# Reading a minibinder's interface with Immunity protein 50

A phenylalanine sits among valines and leucines on the strands of our target, Immunity protein 50 from Pseudomonas. Our 79-residue minibinder starts with a tryptophan against this patch and two of its own strands paired with the target's.

Target: MRPLEMSFEGIEKLSIIPDFDFYNLNLVLGLSLQRENMGHAVDTYRVTLEMLYESEQSAFEVVLEFTGVRRLVVPDVCGSFYLSEVEVDDVSADQLEGVKYSLKDYGGTGFEVLAREFSVVSCKQNL

Starting binder: NPDPPKVSINLRWYDESEDDPRIRVEVESGGRTVVLEGPDDRDDQARFVQEALRALGLESASDLLVRERDNALVIKLLN

In silico complex, binder last:
């Protein structure tokens, strides 16, 4: 009940999920990494995660987006890509230049995203 | 000098049928698309990404590091 002590773009879109907790956002349906051409500057990377949030009564498709991505670790797991202990943190105090957000699975897969920006793009109930 | 091409790497995990997990890897750049798809075996995810990048001539891009470590795709971005 206390998962959203931080601010990020699109947080209001999660309100359709009762008692939302990133810890319960577990199944990865798709992942996109996009390198944008910035011309003379370091390329900017965007990561989009399509995930399934399942509760006892409902399932929700949640799309997360990270921009300014500095690190992405995608584990090669057998079967469904399941993250059992997801945490999203504001890591500004860690003094990593250009990084404000971390998404990590502490459940052993090693999945990790470090990025400048984080947002919820959409949240839709599956029927 | 032309700008480096945009690159999109898309991974999707799904079941073809009960107990048949699958992975689809799609890499797009410069209007060309390479799709590799098959059983989600332990070593295929990183290999599919690397093969798709090679087919598009992107394997040696200086600012994109794609590594396989402990069968995980590790992308270390930037300087």
């Amino acid at each position: 009940m206390r998962p959203l002590e931080m601010s990020f773009e699109g947080i209001e879109k999660l309100s359709i999920i009762p008692d939302f907790d990133f810890y319960n956002l577990n199944l990865v349906l798709g992942l996109s990494l996009q390198r944008e051409n910035m011309g003379h500057a370091v390329d900017t990377y965007r990561v989009t995660l399509e995930m399934l949030y399942e509760s006892e009564q409902s399932a929700f498709e949640v799309v997360l987006e990270f921009t300014g991505v500095r690190r992405l670790v995608v584990p090669d797991v057998c079967g469904s890509f399941y993250l059992s202990e997801v945490e999203v943190d504001d890591v500004s105090a860690d003094q990593l230049e250009g990084v404000k957000y971390s998404l990590k699975d502490y459940g052993g897969t090693g999945f990790e995203v470090l990025a400048r920006e984080f947002s919820v793009v959409s949240c839709k109930q599956n029927l | 000098n032309p700008d480096p091409p945009k690159v999109s790497i898309n991974l999707r995990w799904y079941d073809e049928s009960e107990d048949d997990p699958r992975i689809r890897v799609e890499v797009e750049s410069g209007g060309r698309t390479v799709v590799l798809e098959g059983p989600d075996d332990r070593d295929d995810q990183a290999r599919f990404v690397q093969e798709a990048l090679r087919a598009l001539g992107l394997e040696s891009a200086s600012d994109l590091l794609v590594r396989e470590r402990d069968n995980a795709l590790v992308i270390k971005l930037l300087n």

Every structure and change in binding described here is a computational prediction, not an observation. Each design is built on, and compared with, the working design, meaning the best so far.

## 1. Arg12Phe

Would Arg12Phe make a stronger or a weaker candidate for binding? Weaker, the prediction says. Arg12, on the binder's first strand, forms a salt bridge with target Glu50. Phenylalanine has no charge to offer that partner, a plausible cause, although the new complex cannot be placed reliably enough to read its contacts. We keep arginine.

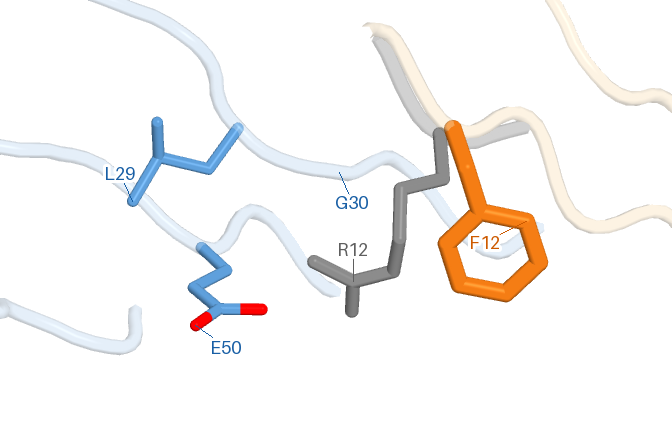
Arg12Phe, with the old side chain in gray, the new one in orange, and target Leu29, Gly30 and Glu50 in blue. In every panel, a dashed line is a polar contact in that particular model; only those that persist from model to model count as bonds in the text.

## 2. Asp40Ser

Is Asp40Ser better, worse or a tie? Far better, as modelled. The aspartate, in a binder loop, lies near the like charge of target Asp76. Serine instead rests against target Gly79 and hydrogen-bonds to its backbone. A small, neutral side chain probably relieves the repulsion while fitting close to the target's loop. This becomes the working design.

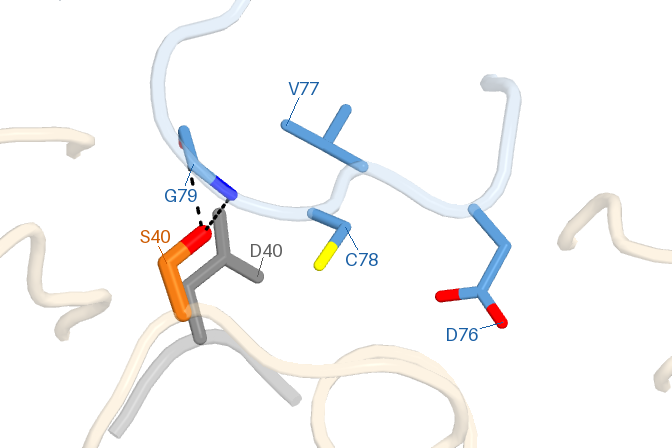
Asp40Ser beside target Asp76, Val77, Cys78 and Gly79.

## 3. Trp13Met

With Trp13Met, would you expect a stronger or weaker binder? Far weaker, by prediction. From the first strand, Trp13 lies against target Val28, Gly30, Leu31, Val77 and Phe81, and its backbone pairs with target Leu29. The methionine design yields no dependable structure. A slim, flexible chain presumably cannot cover this patch as a broad ring does, and tryptophan stays.

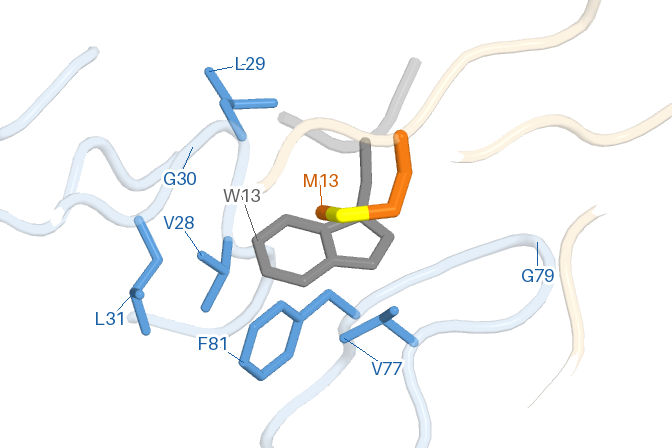
Trp13Met among target Val28, Leu29, Gly30, Leu31, Val77 and Phe81.

## 4. Lys76Glu

How does Lys76Glu fare against the working design? It is predicted to fare better. Lysine, on the binder's fifth strand, has no lasting partner, whereas glutamate forms a salt bridge with target Arg71. Nearby, binder Val74 and Ile75 gain packing, and binder Leu77 pairs with the backbone of target Arg70 while leaving target Val69. The complementary charge seems to settle the strand, and we carry it forward.

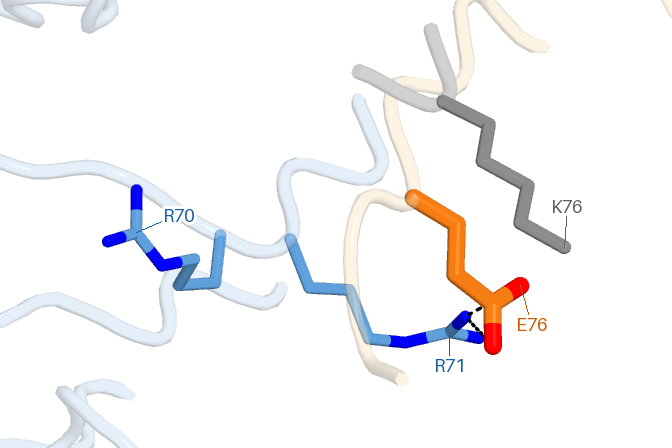
Lys76Glu with target Arg70 and Arg71.

## 5. Val7Leu + Arg12Glu

Would Val7Leu + Arg12Glu make binding worse or better? Much worse, as computed. On the first strand, leucine keeps valine's backbone pairing and packing with target Arg35. Glu12 loses the bridge to target Glu50 and only grazes target Leu29 and Gly30. Charge reversal is the likelier culprit, but the substitutions are not separated. Neither is kept.

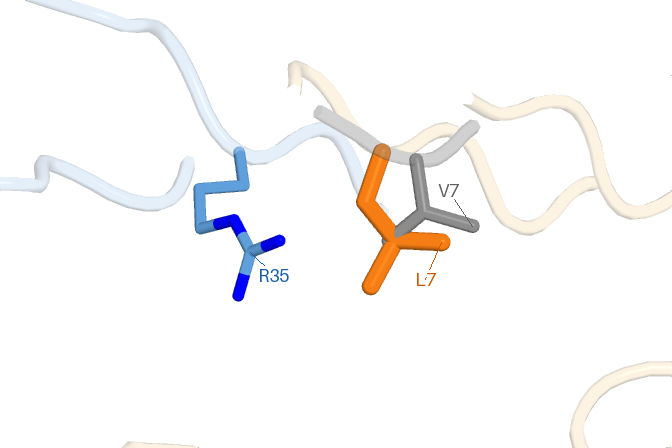
Val7Leu beside target Arg35.

## 6. Lys6Asp + Asp15Arg

Is there any binding penalty from Lys6Asp + Asp15Arg? None; the prediction is a gain. In the binder's opening loop, Lys6 leans on target Asn37, while Asp6 hydrogen-bonds to that residue's backbone. On the first strand, Asp15 has no regular partner, but the longer Arg15 hydrogen-bonds to target Ser80. Either bond could help, and both substitutions enter the working design.

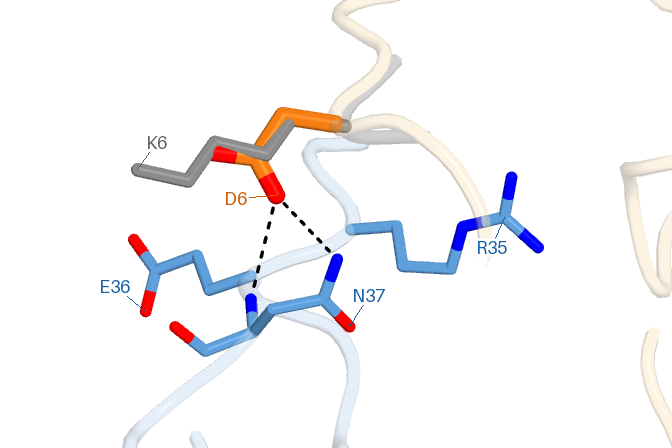
Lys6Asp near target Arg35, Glu36 and Asn37.

## 7. Trp13Lys + Ala72Tyr

Is Trp13Lys + Ala72Tyr a stronger or a weaker candidate? Far weaker, the model suggests. Lys13 trades tryptophan's hydrophobic packing for a hydrogen bond to the backbone of target Val77. On the fifth strand, where alanine hardly reaches the target, Tyr72 meets target Val73, Pro75 and Thr109 and bonds to the target backbone at Gly108 and Thr109. Losing the ring is probably costly, though tyrosine may also hurt. We drop both.

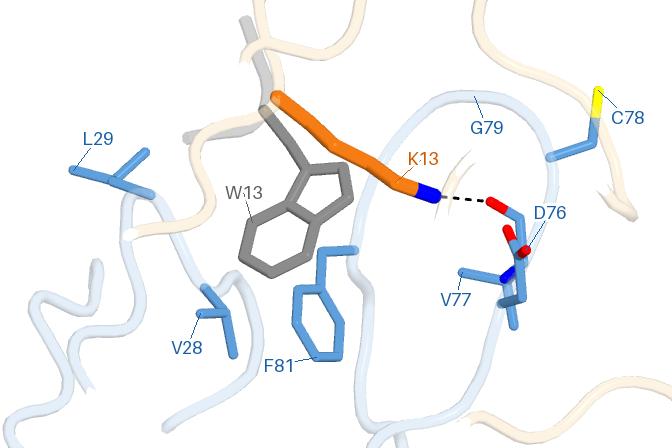
Trp13Lys among target Val28, Leu29, Val77 and Phe81.

## 8. Ala72Met

Better, worse or a tie for Ala72Met? Far worse, by calculation. Alanine only brushes the target stretch from Val73 to Asp76, while methionine presses against target Val73, Pro75 and Gly110. Its binder neighbor Asn71 loses contact with target Asp76, and binder Glu68 comes near that like charge. Extra bulk may shift the strand out of its preferred seat. Alanine stays.

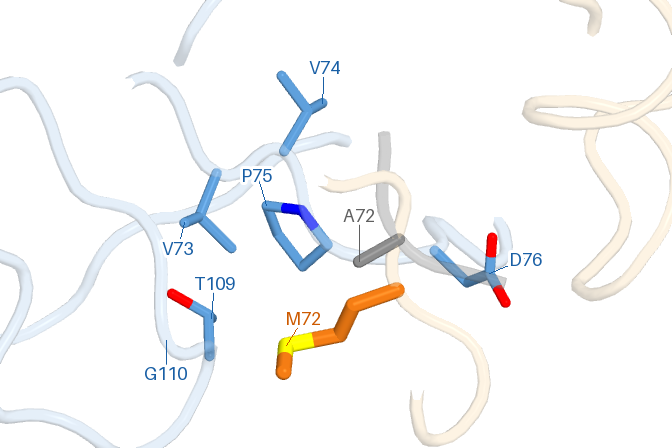
Ala72Met with target Val73, Pro75, Asp76 and Gly110.

## 9. Asp6Tyr + Pro21Val

Would you call Asp6Tyr + Pro21Val a stronger or weaker binder? Weaker, as predicted. Tyr6 rests on target Glu36 and gives up the hydrogen bond to target Asn37. On the second strand, valine touches target Gly79 just as proline does. The lost bond may matter, but this pair cannot assign the blame, and we keep neither.

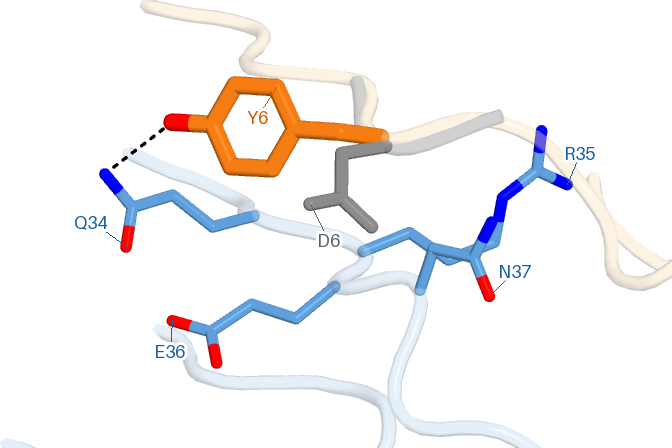
Asp6Tyr beside target Gln34, Arg35, Glu36 and Asn37.

## 10. Leu11Phe

How does Leu11Phe compare with the working design? It fares much worse in the model. Both residues pair the first strand with the backbone of target Leu31, and phenylalanine even adds packing there. Elsewhere, binder Gln45 loses its hydrogen bond to target Val77. The local contacts do not explain the drop, though the ring might crowd its surroundings. Leucine remains.

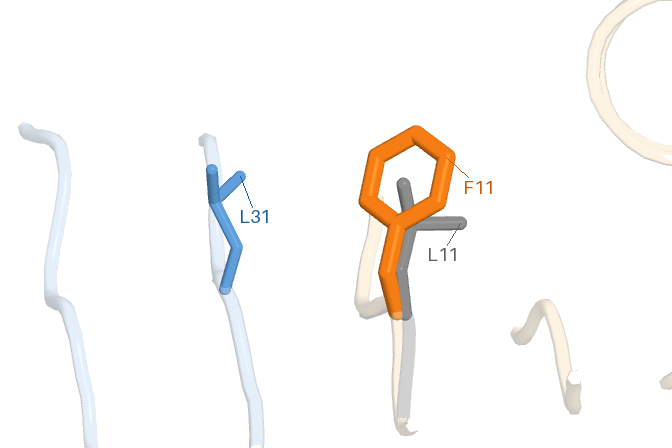
Leu11Phe next to target Leu31.

## 11. Arg42Asn

Suppose we make Arg42Asn: does binding get worse or better? The expected binding is far worse. In the working design this loop arginine has no persistent target contact, and asparagine merely skims target Val77. The contacts offer no clear explanation; arginine might support the binder's own acidic loop. We retain it.

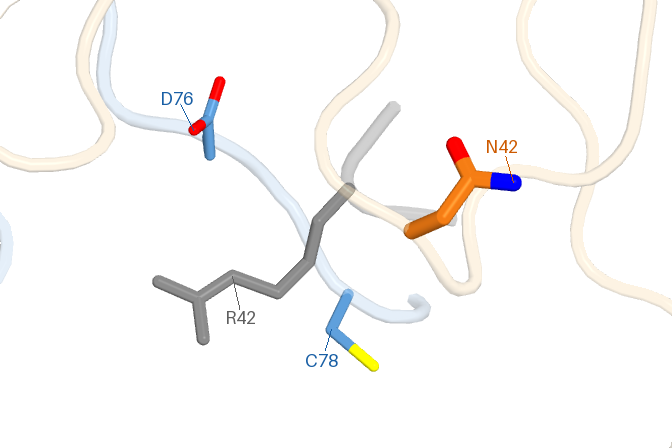
Arg42Asn near target Asp76 and Cys78.

## 12. Arg12Lys + Gln45Val

Does Arg12Lys + Gln45Val carry a binding penalty? Yes, a large predicted one. Lysine preserves the salt bridge with target Glu50. On the binder's helix, Gln45 hydrogen-bonds to the target backbone at Pro75 and Val77, whereas valine bonds only through its own backbone, to target Asp76. Binder Trp13 also loses touch with target Val77. The missing amide is a reasonable suspect, but lysine is not cleared. Both are set aside.

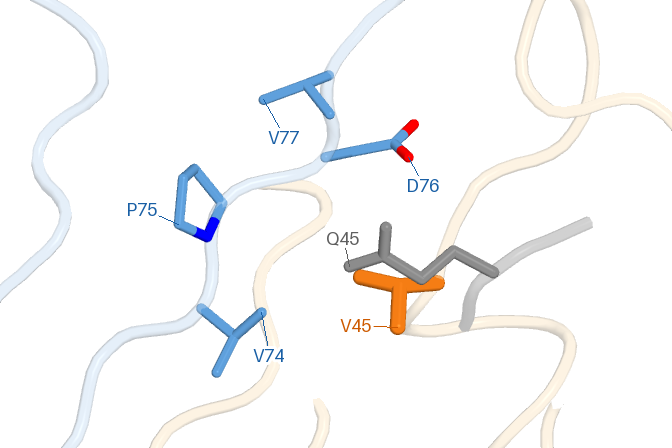
Gln45Val with target Val74, Pro75, Asp76 and Val77.

## 13. Ser8Ile

Would Ser8Ile give a stronger or a weaker candidate? Neither; it is modelled as about equivalent. Serine, on the first strand, makes only glancing contact. Isoleucine settles against target Gln34, but binder Val7 loses its pairing and packing with target Arg35. Gain and loss may cancel, and serine stays.

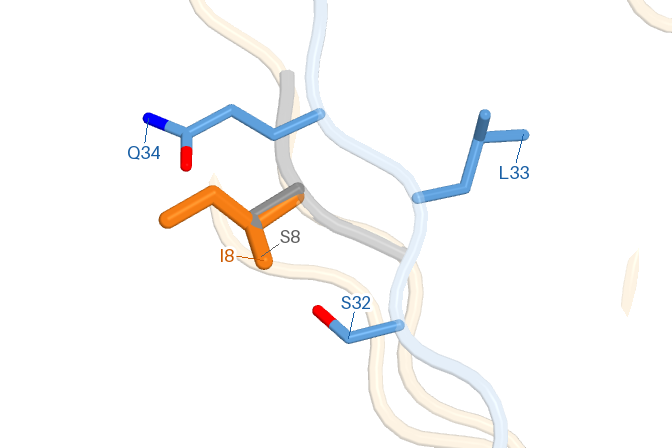
Ser8Ile beside target Ser32, Leu33 and Gln34.

## 14. Pro5Glu

Which fits Pro5Glu: better, worse or a tie? Worse, by a wide computed margin. Proline in the opening loop lightly touches target Arg35, and glutamate does little more, grazing target Arg35 and Asn37. Such slight contacts hardly account for the result. Perhaps proline's rigidity helps position the first strand. We keep it.

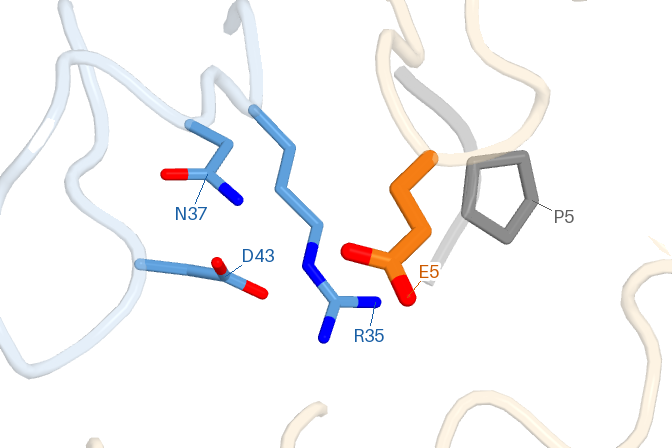
Pro5Glu near target Arg35, Asn37 and Asp43.

## 15. Glu76Gln

If we make Glu76Gln, is the binder stronger or weaker? Much weaker, the calculation says. Glutamate lies against target Arg71 and forms a salt bridge with it, while glutamine offers only a hydrogen bond. Since the two side chains are nearly the same size, the negative charge itself appears to matter. Glutamate stays.

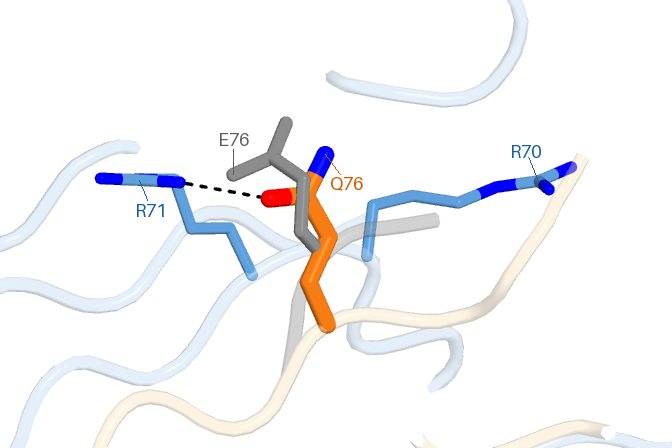
Glu76Gln with target Arg70 and Arg71.

## 16. Ser40Thr

How does Ser40Thr fare beside the working design? It is predicted to fare far worse. Both loop residues hydrogen-bond to the backbone of target Gly79, so that bond cannot explain the gap. Threonine's extra methyl group may fit poorly here, which would mean that being neutral and polar is not enough. We keep serine.

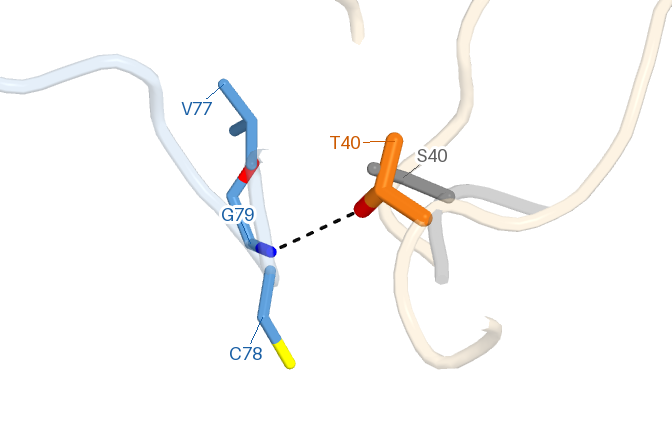
Ser40Thr beside target Val77, Cys78 and Gly79.

## 17. Pro21Val + Ala61Met

Would Pro21Val + Ala61Met make binding worse or better? Neither, as modelled. Val21 maintains proline's contact with target Gly79. In a binder loop, Met61 exchanges alanine's backbone hydrogen bond to target Arg35 for packing against target Tyr45, possibly an even trade. The tie hints that Asp6Tyr is the costly half of design 9, unless methionine masks a loss here. The working design is unchanged.

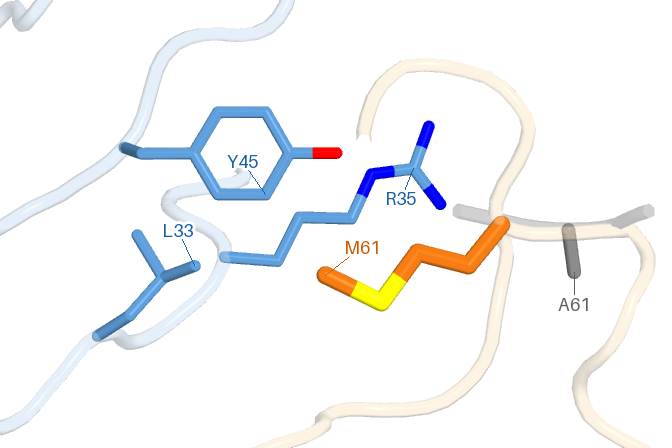
Ala61Met among target Leu33, Arg35 and Tyr45.

## What does this target want from a binder?

The best design overall is design 6, which carries Lys6Asp + Asp15Arg + Asp40Ser + Lys76Glu. It is predicted to bind far better than the start, with a confidently modelled interface.

Its sequence: NPDPPDVSINLRWYRESEDDPRIRVEVESGGRTVVLEGPSDRDDQARFVQEALRALGLESASDLLVRERDNALVIELLN

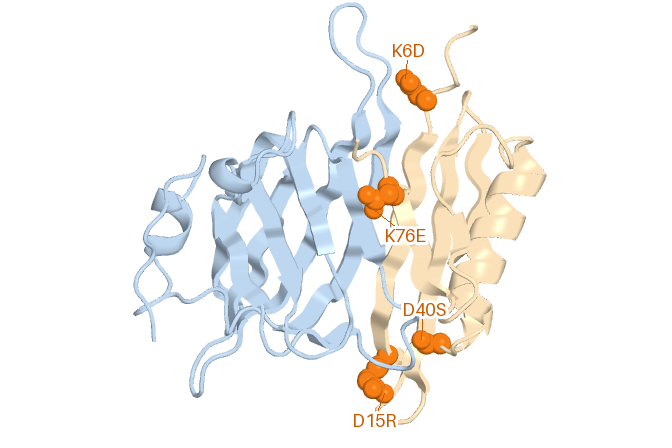
The whole final complex, with the target in pale blue, the binder in pale orange and the side chains that differ from the start as orange spheres.

The predictions favor a binder that pairs its first and fifth strands with the target's backbone and lays the broad ring of Trp13 on the hydrophobic patch around target Phe81. They favor complementary charges along those strands: binder Arg12 facing target Glu50, and binder Glu76 facing target Arg71. At the target loop from Pro75 to Ser80, they prefer a small, neutral serine at binder position 40 and probably a hydrogen-bonding glutamine at 45. Binder Asp6 and Arg15 are favored as a pair.

The same predictions advise against replacing the tryptophan, removing either salt bridge, or placing an acid at binder position 40, near target Asp76. They also disfavor added bulk at binder positions 11, 40 and 72, even where it brings new contacts. Binder Pro5 and Arg42 appear worth keeping despite how little they touch the target, while positions 8, 21 and 61 seem to allow some change without a predicted gain.